Designing a minibinder against nucleoside diphosphate kinase regulator

The target is the nucleoside diphosphate kinase regulator from Pseudomonadaceae.

Target sequence: MNKSPAIVMTRLDIQRLEKVMADIPAPLEMLEALEDEMLRARVIGHKQIASDVVTMNSTVRFVDEASDREFVLTLVYPDQAGRPGTISVLAPVGMALIGLKVGQSINWQGPAGRPLRLKIIDVLYQPEANGDFHL

The site is mostly helical and mixes hydrophobic side chains with charged ones, many of them acidic. The binder is a helical protein of 94 residues.

Starting binder sequence: MSELDKLIERLENDEEIADFLVSFLARRMRRGVTLTREQLVNLFSQILGVDPDYIRERPEELEKFIKLVEFLKPYGDKLTKEDVIELARIVRSQ

The two are predicted to dock like this:
Amino acid sequence: MNKSPAIVMTRLDIQRLEKVMADIPAPLEMLEALEDEMLRARVIGHKQIASDVVTMNSTVRFVDEASDREFVLTLVYPDQAGRPGTISVLAPVGMALIGLKVGQSINWQGPAGRPLRLKIIDVLYQPEANGDFHL
Amino acid sequence: MSELDKLIERLENDEEIADFLVSFLARRMRRGVTLTREQLVNLFSQILGVDPDYIRERPEELEKFIKLVEFLKPYGDKLTKEDVIELARIVRSQ
């Protein structure tokens, strides 16, 4: 594999994602894409992860570097999606955000297939930083 | 002690790692997708809890893991932890 930016995930998030993915009715290519990202991750404990890393249930501010348009989304498990301001980790944007830290950028396919470069500006809420390990 | 011995030990003692491996393989094998060598390096290293370079430096051990995965393919979504452990013991002895 090429030298794509390494992502960081907690073992707890990986464990929970594996359980959800076993039972969720999603297209297989989406599940496979997330599995591949999980395989590339550097895995650390949920009590050791830095507070500026996007984890499951984190609320993240990021910007499209070309337009300076800002977004705030909460990254959620697939069965929790559907509310305004949430994005499933299986959605392309959600999959692009997980495991990144503040200051990292990622390429994203925007509406109408326009390529975008998204930069993490802030992690407004991270469960691990707040001791919220059961979410 | 071979790396497959360590894999067996991890699977026997860590249900989370065992569940991860079984679920991952079952989903991929149901679809008939062949894992690339790099995916196999990453998978093996996550099971053992080591850096992927540790696996890359041990190609004979990686080949044993590849062989194990090949022997698991016919199980599809019926794969169990016990199947993986039993076949790992067989491959280890070769």
């Amino acid at each position: 594999m090429n030298k794509s930016p390494a992502i960081v995930m907690t073992r707890l998030d990986i464990q929970r994602l594996e359980k959800v993915m076993a039972d969720i009715p999603a297209p297989l290519e989406m599940l496979e894409a997330l599995e591949d990202e999980m395989l590339r991750a550097r895995v650390i404990g949920h009590k050791q992860i830095a507070s500026d890393v996007v984890t499951m249930n984190s609320t993240v501010r990021f910007v499209d570097e070309a337009s300076d348009r800002e977004f705030v989304l909460t990254l959620v498990y697939p069965d929790q999606a559907g509310r305004p301001g949430t994005i499933s980790v299986l959605a392309p944007v959600g999959m692009a955000l997980i495991g990144l830290k503040v200051g990292q950028s990622i390429n994203w396919q925007g509406p109408a297939g326009r390529p975008l470069r998204l930069k993490i500006i802030d992690v407004l809420y991270q469960p691990e930083a707040n001791g919220d390990f059961h979410l | 002690m071979s790396e497959l011995d360590k894999l067996i030990e991890r699977l026997e003692n860590d249900e989370e790692i065992a569940d991860f491996l079984v679920s991952f393989l079952a989903r991929r094998m149901r679809r008939g997708v062949t894992l690339t060598r790099e995916q196999l390096v990453n998978l093996f290293s996550q099971i053992l809890g080591v850096d992927p370079d540790y696996i890359r430096e041990r190609p004979e051990e990686l080949e044993k893991f590849i062989k194990l995965v090949e022997f698991l393919k016919p199980y599809g979504d019926k794969l169990t932890k016990e199947d993986v452990i039993e076949l790992a013991r067989i491959v280890r002895s070769q």

All structures and outcomes described here are computed predictions, evaluated at the interface, and none is measured. Each step mutates the current lead, the best design so far, and is compared with it. The first lead is the starting design, which cannot be placed reliably on the target.

1. Arg31Asp/Glu38Trp/Gln39Lys is expected to hurt. It reverses a charge in binder helix 2 and adds a large aromatic group and a positive charge to helix 3. Neither design has a dependable position on the target, so no contact explains the decline, and the mutations are dropped.

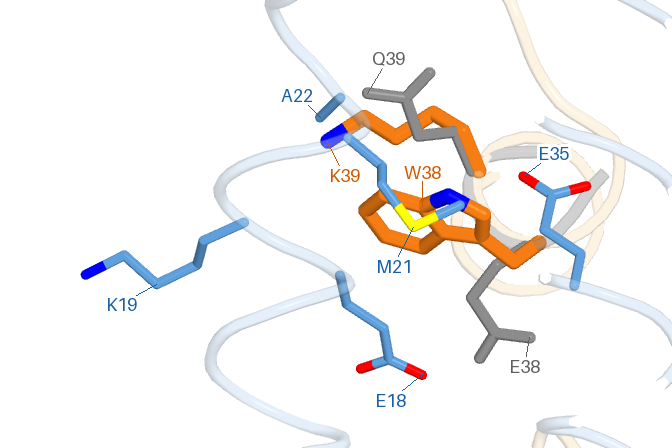
Glu38Trp/Gln39Lys with target Glu18, Met21 and Glu35, the old binder overlaid on the new pose, with old side chains gray, new ones orange and target residues blue. Throughout, dashed lines are the polar contacts of just the one model drawn; some don't hold up in repeat predictions, and the text doesn't count them.

2. Arg28Lys/Arg31Val is expected to make little difference. Helix 2 keeps one positive charge in a different form and trades another for a small hydrophobic group. The binding mode remains uncertain, and the starting design stays.

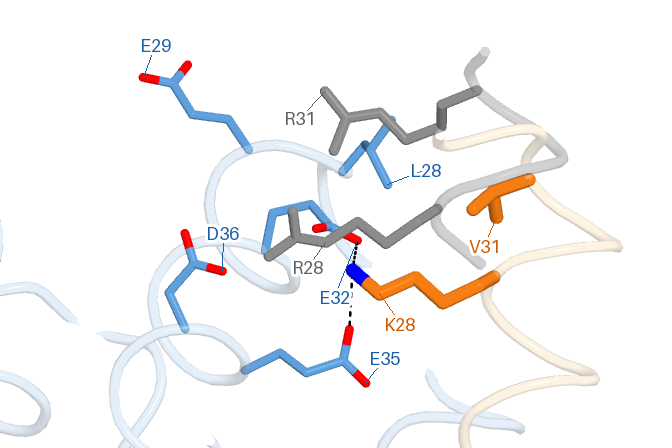
Arg28Lys/Arg31Val with target Leu28, Glu32, Glu35 and Asp36.

3. With Arg31Phe, the expected effect is about neutral. An aromatic ring in place of this helix 2 arginine is not enough to settle the binder on the target, and it is not kept.

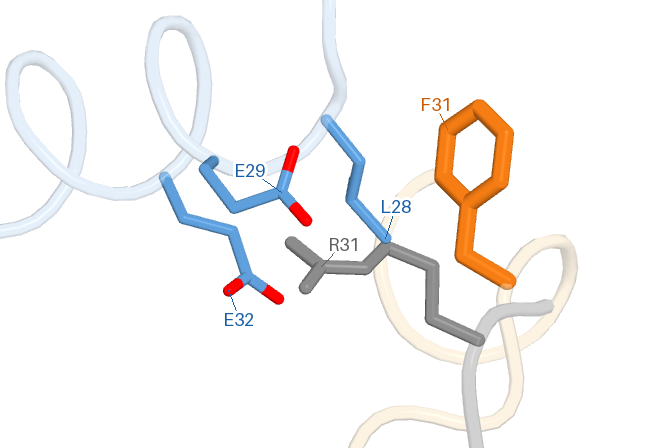
Arg31Phe with target Leu28, Glu29 and Glu32.

4. Glu16Ser/Arg28Lys/Gln46Trp is expected to hurt. Helix 2 loses an acid and exchanges one base for another, while a bulky ring replaces an amide in helix 3. The complex is too uncertain to show which change is responsible, and all are discarded.

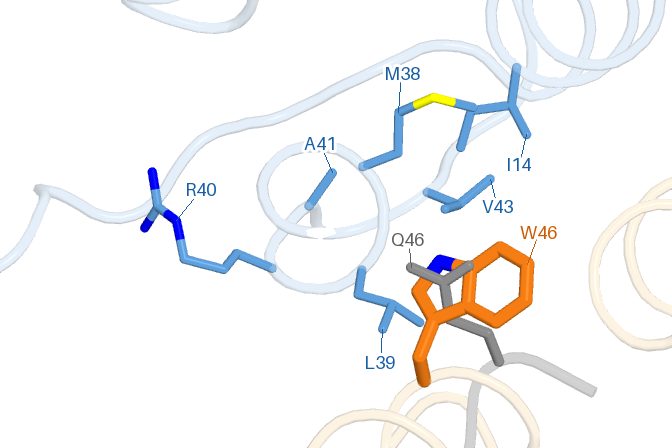
Gln46Trp with target Met38, Leu39, Ala41 and Val43.

5. The pair Glu16Leu/Phe24Lys is expected to hurt. Within helix 2, a charged position becomes hydrophobic and a hydrophobic one becomes charged. There are still no trustworthy contacts to interpret, and the lead is unchanged.

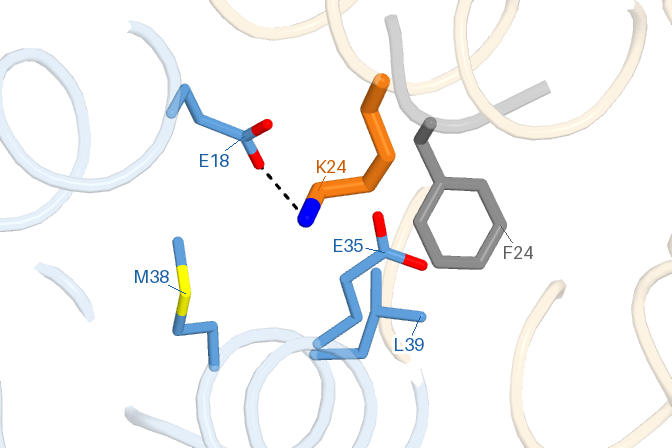
Phe24Lys with target Glu18, Glu35, Met38 and Leu39.

6. Combining Ser23Lys/Arg31Gln/Gln46Arg is expected to hurt. Extra net positive charge across helices 2 and 3 might seem to suit an acidic site, but no clear binding mode emerges and the set is dropped.

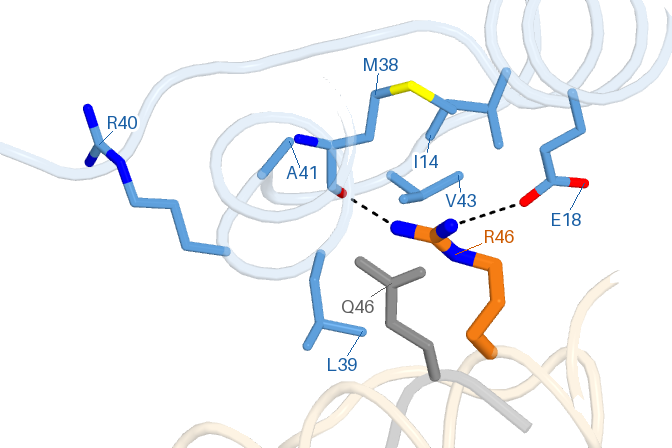
Gln46Arg with target Glu18, Met38, Leu39 and Ala41.

7. On its own, Gln39Met is expected to hurt. Methionine lacks the hydrogen-bonding amide of this helix 3 glutamine, though the uncertain placement leaves it open whether that matters. Glutamine stays.

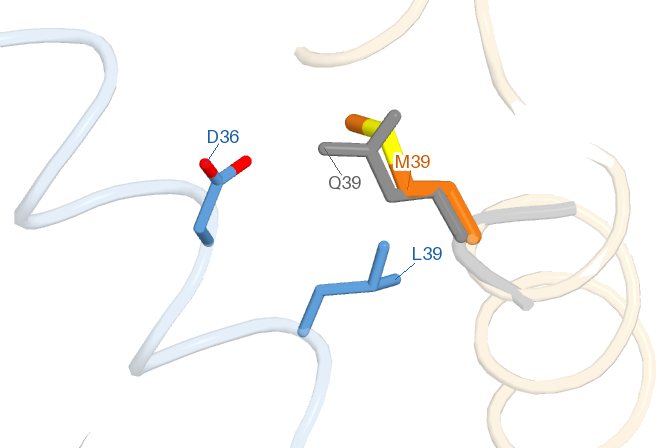
Gln39Met with target Asp36 and Leu39.

8. Phe24Leu/Val33Ile is expected to leave things much as they are. Both mutations preserve hydrophobic character, one in helix 2 and one in the following loop. The binder's position remains unresolved, and neither is adopted.

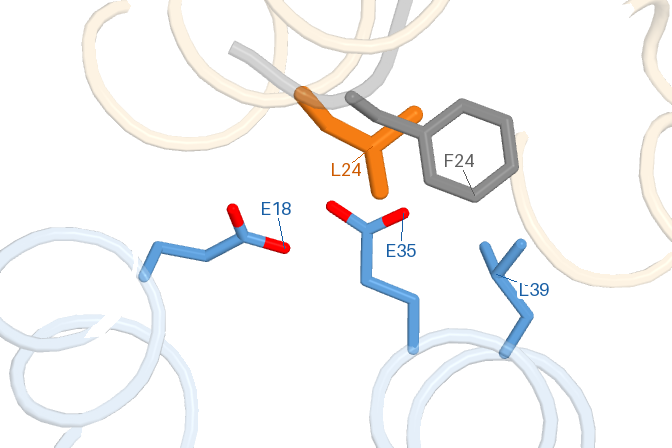
Phe24Leu with target Glu18, Glu35 and Leu39.

9. Val33Tyr/Glu38Val/Gln46Tyr is expected to hurt. Tyrosines enlarge the loop and helix 3, which also loses an acid. Without a reliable complex the cause is unclear, and the starting design remains the current lead.

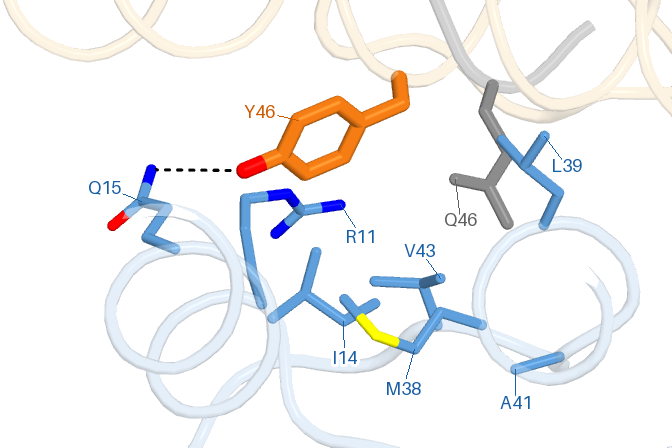
Gln46Tyr with target Ile14, Met38, Leu39 and Val43.

10. The pair Glu16Asp/Val33Thr is expected to help. The binder now takes a well-defined position. Its Asp16, in helix 2, rests against target Gln15 and hydrogen-bonds to it, while its loop residue Thr33 just grazes target Glu32. The shorter acid may hold its carboxylate at a better distance, and threonine offers a hydroxyl near an acid while keeping roughly the shape of valine. Their contributions cannot be separated, and both enter the new lead.

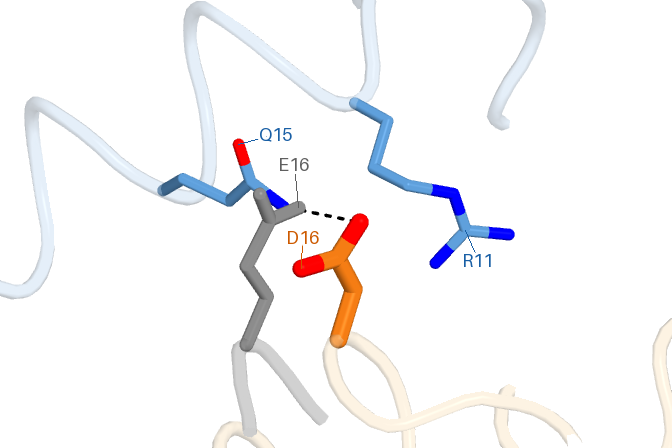
Glu16Asp with target Arg11 and Gln15.

11. Ser23Arg/Phe24Ile/Arg31Trp, all in helix 2, is expected to help. Where binder Ser23 scarcely reaches target Glu18, arginine lies against it and forms a salt bridge. Binder Ile24 keeps the contact with target Leu39 and adds Glu35. At binder position 31, arginine touches target Leu28 and pairs with Glu32 and Glu35; tryptophan gives up those salt bridges but spreads over target Met21, Leu28, Leu31 and both acids. Elsewhere, binder Arg27 gains target Met21, while binder Arg28 and Gln39 lose their polar links to target Asp36. Broader hydrophobic burial and the new salt bridge plausibly outweigh the losses, and the three mutations go forward together.

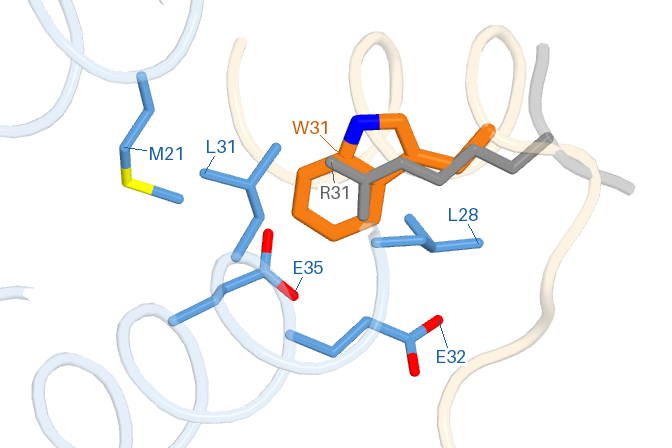
Arg31Trp with target Met21, Leu28, Leu31, Glu32 and Glu35.

12. Ile24Val is expected to help greatly. Valine, one carbon smaller, still sits against target Leu39 but no longer against Glu35, and nearby binder Arg27 now lies along target Glu18. A compact hydrophobic side chain may let helix 2 seat better without crowding an acid, although these modest contact changes do not fully explain so large a gain. Val24 joins the current lead.

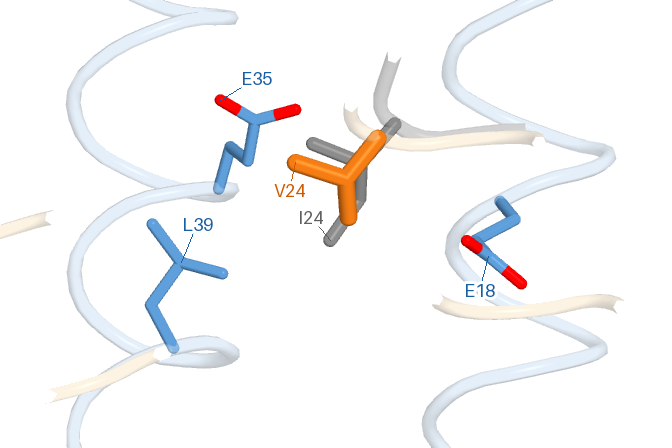
Ile24Val with target Glu18, Glu35 and Leu39.

13. Combining Ile17Val/Gln46Asn/Phe71Met is expected to help. In helix 3, binder Asn46 preserves glutamine's hydrogen bonds to the backbone of target Met38, Leu39 and Ala41, and leans on target Leu39 instead of Val43. Binder position 17, in helix 2, only brushes target Arg11 before and after, and position 71, in helix 5, makes no lasting target contact. Binder Arg28 regains its salt bridge to target Asp36, while binder Gln39 loses contact with target Leu39. The shorter amide may fit more snugly, but the other mutations could act through the binder's own packing. All three are kept.

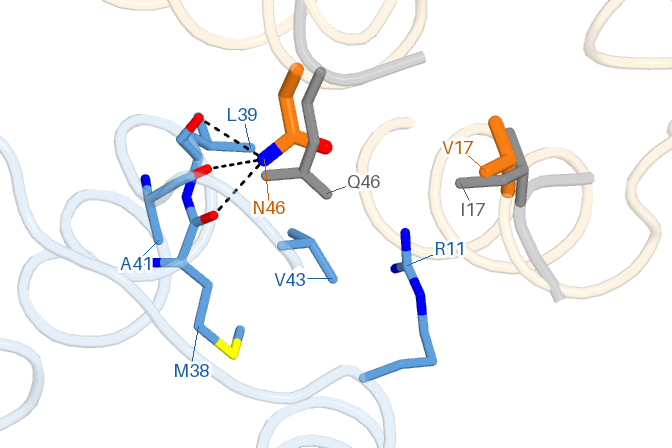
Gln46Asn/Ile17Val with target Arg11, Met38, Leu39, Ala41 and Val43.

14. Asn46Ile is expected to hurt greatly. Isoleucine touches target Leu39 and Val43, but its side chain cannot hydrogen-bond to the target backbone. Binder Phe20 also loses target Met38 and Leu39, and binder Asp16 loses target Arg11. This single mutation suggests that the amide anchors helix 3 and helps position helix 2 as well. Asn46 stays.

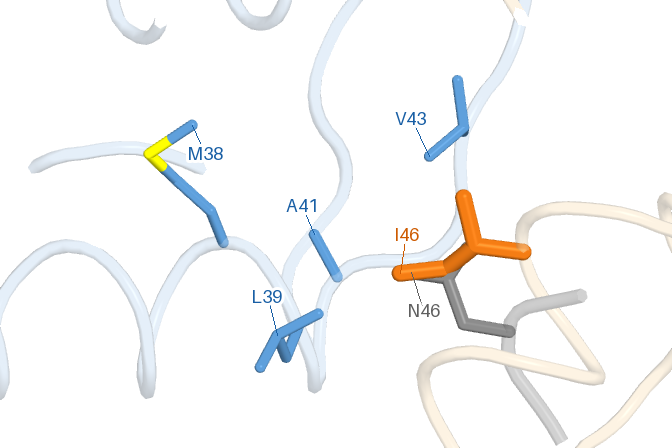
Asn46Ile with target Met38, Leu39, Ala41 and Val43.

15. Asp16Glu/Thr33Val, which restores two starting residues, is expected to hurt severely. Binder Glu16 forms a salt bridge with target Arg11 but gives up the hydrogen bond to Gln15. Binder Val33 lacks the hydroxyl that by now bonds to target Glu32, and only skims target Leu28 and Glu32. Binder Gln39 picks up a hydrogen bond to that acid, but binder Phe20 and Asn46 lose their packing against target Met38 and Leu39, respectively. A new salt bridge apparently cannot make up for the lost hydrogen bonds and packing, so the lead keeps Asp16 and Thr33.

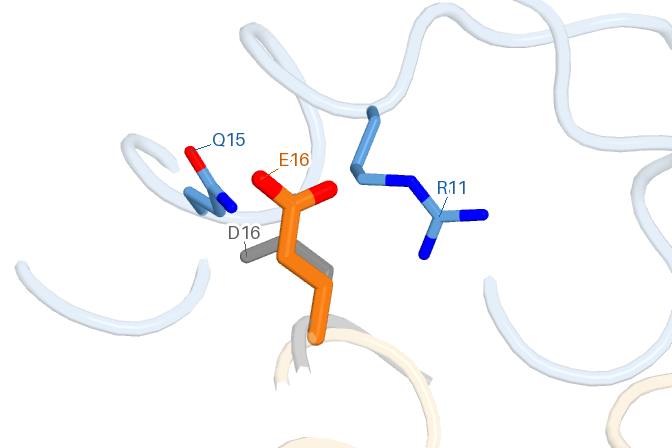
Asp16Glu with target Arg11 and Gln15.

16. The pair Asn42Trp/Arg56Gln is expected to hurt badly. In the current lead, Asn42 in helix 3 lies against target Leu39 and Arg40, and Arg56 in helix 4 sits near the like charge of target Lys3. The mutant can no longer be placed reliably. Removing a repulsion ought to be harmless, which makes tryptophan's bulk a plausible cause, but neither mutation is tested alone. Both are dropped.

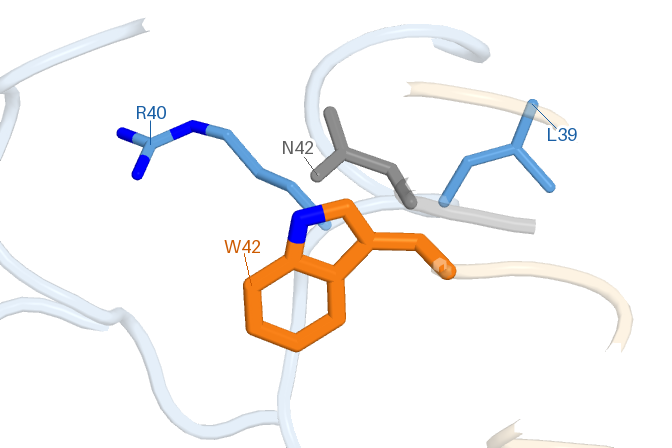
Asn42Trp with target Leu39 and Arg40.

17. Phe20Arg/Val24Phe/Trp31Arg, all in helix 2, is expected to hurt greatly. Binder Phe20 covers target Ile14, Glu18, Met38 and Leu39, whereas arginine there meets only target Val43. Binder Phe24 touches target Leu39 just as valine does. Binder Arg31 recovers its salt bridges to target Glu32 and Glu35 but leaves Met21 and Leu31. Binder Asp16 trades its bond to target Gln15 for a salt bridge with Arg11, binder Arg27 shifts its packing from target Met21 to Glu35, and binder Gln39 loses a hydrogen bond to target Asp36. Added charge pairs seem a poor substitute for hydrophobic coverage, and the set is rejected.

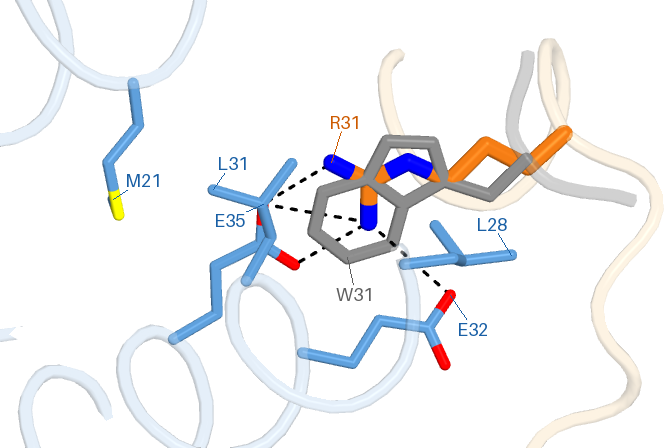
Trp31Arg with target Met21, Leu28, Leu31, Glu32 and Glu35.

The best design is the lead from step 13, which carries Glu16Asp/Ile17Val/Ser23Arg/Phe24Val/Arg31Trp/Val33Thr/Gln46Asn/Phe71Met. It is predicted to be far better than the start, with a confidently modelled interface.

Final binder sequence: MSELDKLIERLENDEDVADFLVRVLARRMRWGTTLTREQLVNLFSNILGVDPDYIRERPEELEKFIKLVEMLKPYGDKLTKEDVIELARIVRSQ

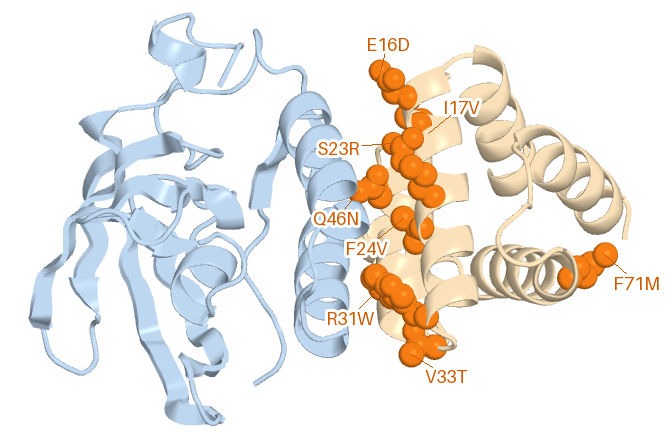
The final complex, with the target pale blue, the binder pale orange and side chains that differ from the start as orange spheres.

The predictions favor a binder whose helix 2 covers the target's hydrophobic residues: Phe20 over target Ile14, Met38 and Leu39, a compact Val24 against target Leu39, and Trp31 across target Met21, Leu28 and Leu31. Alongside these, binder Arg23, Arg27 and Arg28 complement the target acids Glu18, Glu32, Glu35 and Asp36.

Around this core, they favor short polar side chains on the binder: Asp16 for target Gln15, Thr33 for target Glu32, and Asn46 for the target backbone at Met38, Leu39 and Ala41. Binder Gln39 bonds to target Asp36, while binder Asn42 and Leu43 close around target Leu39. The clearest evidence concerns binder Val24 and Asn46, each tested by a single mutation; the other preferences rest mainly on grouped mutations or modelled contacts. The predictions argue against a hydrophobic replacement for the amide at binder position 46, extra bulk at 24 and possibly 42, and exchanging the aromatic rings at 20 and 31 for charges.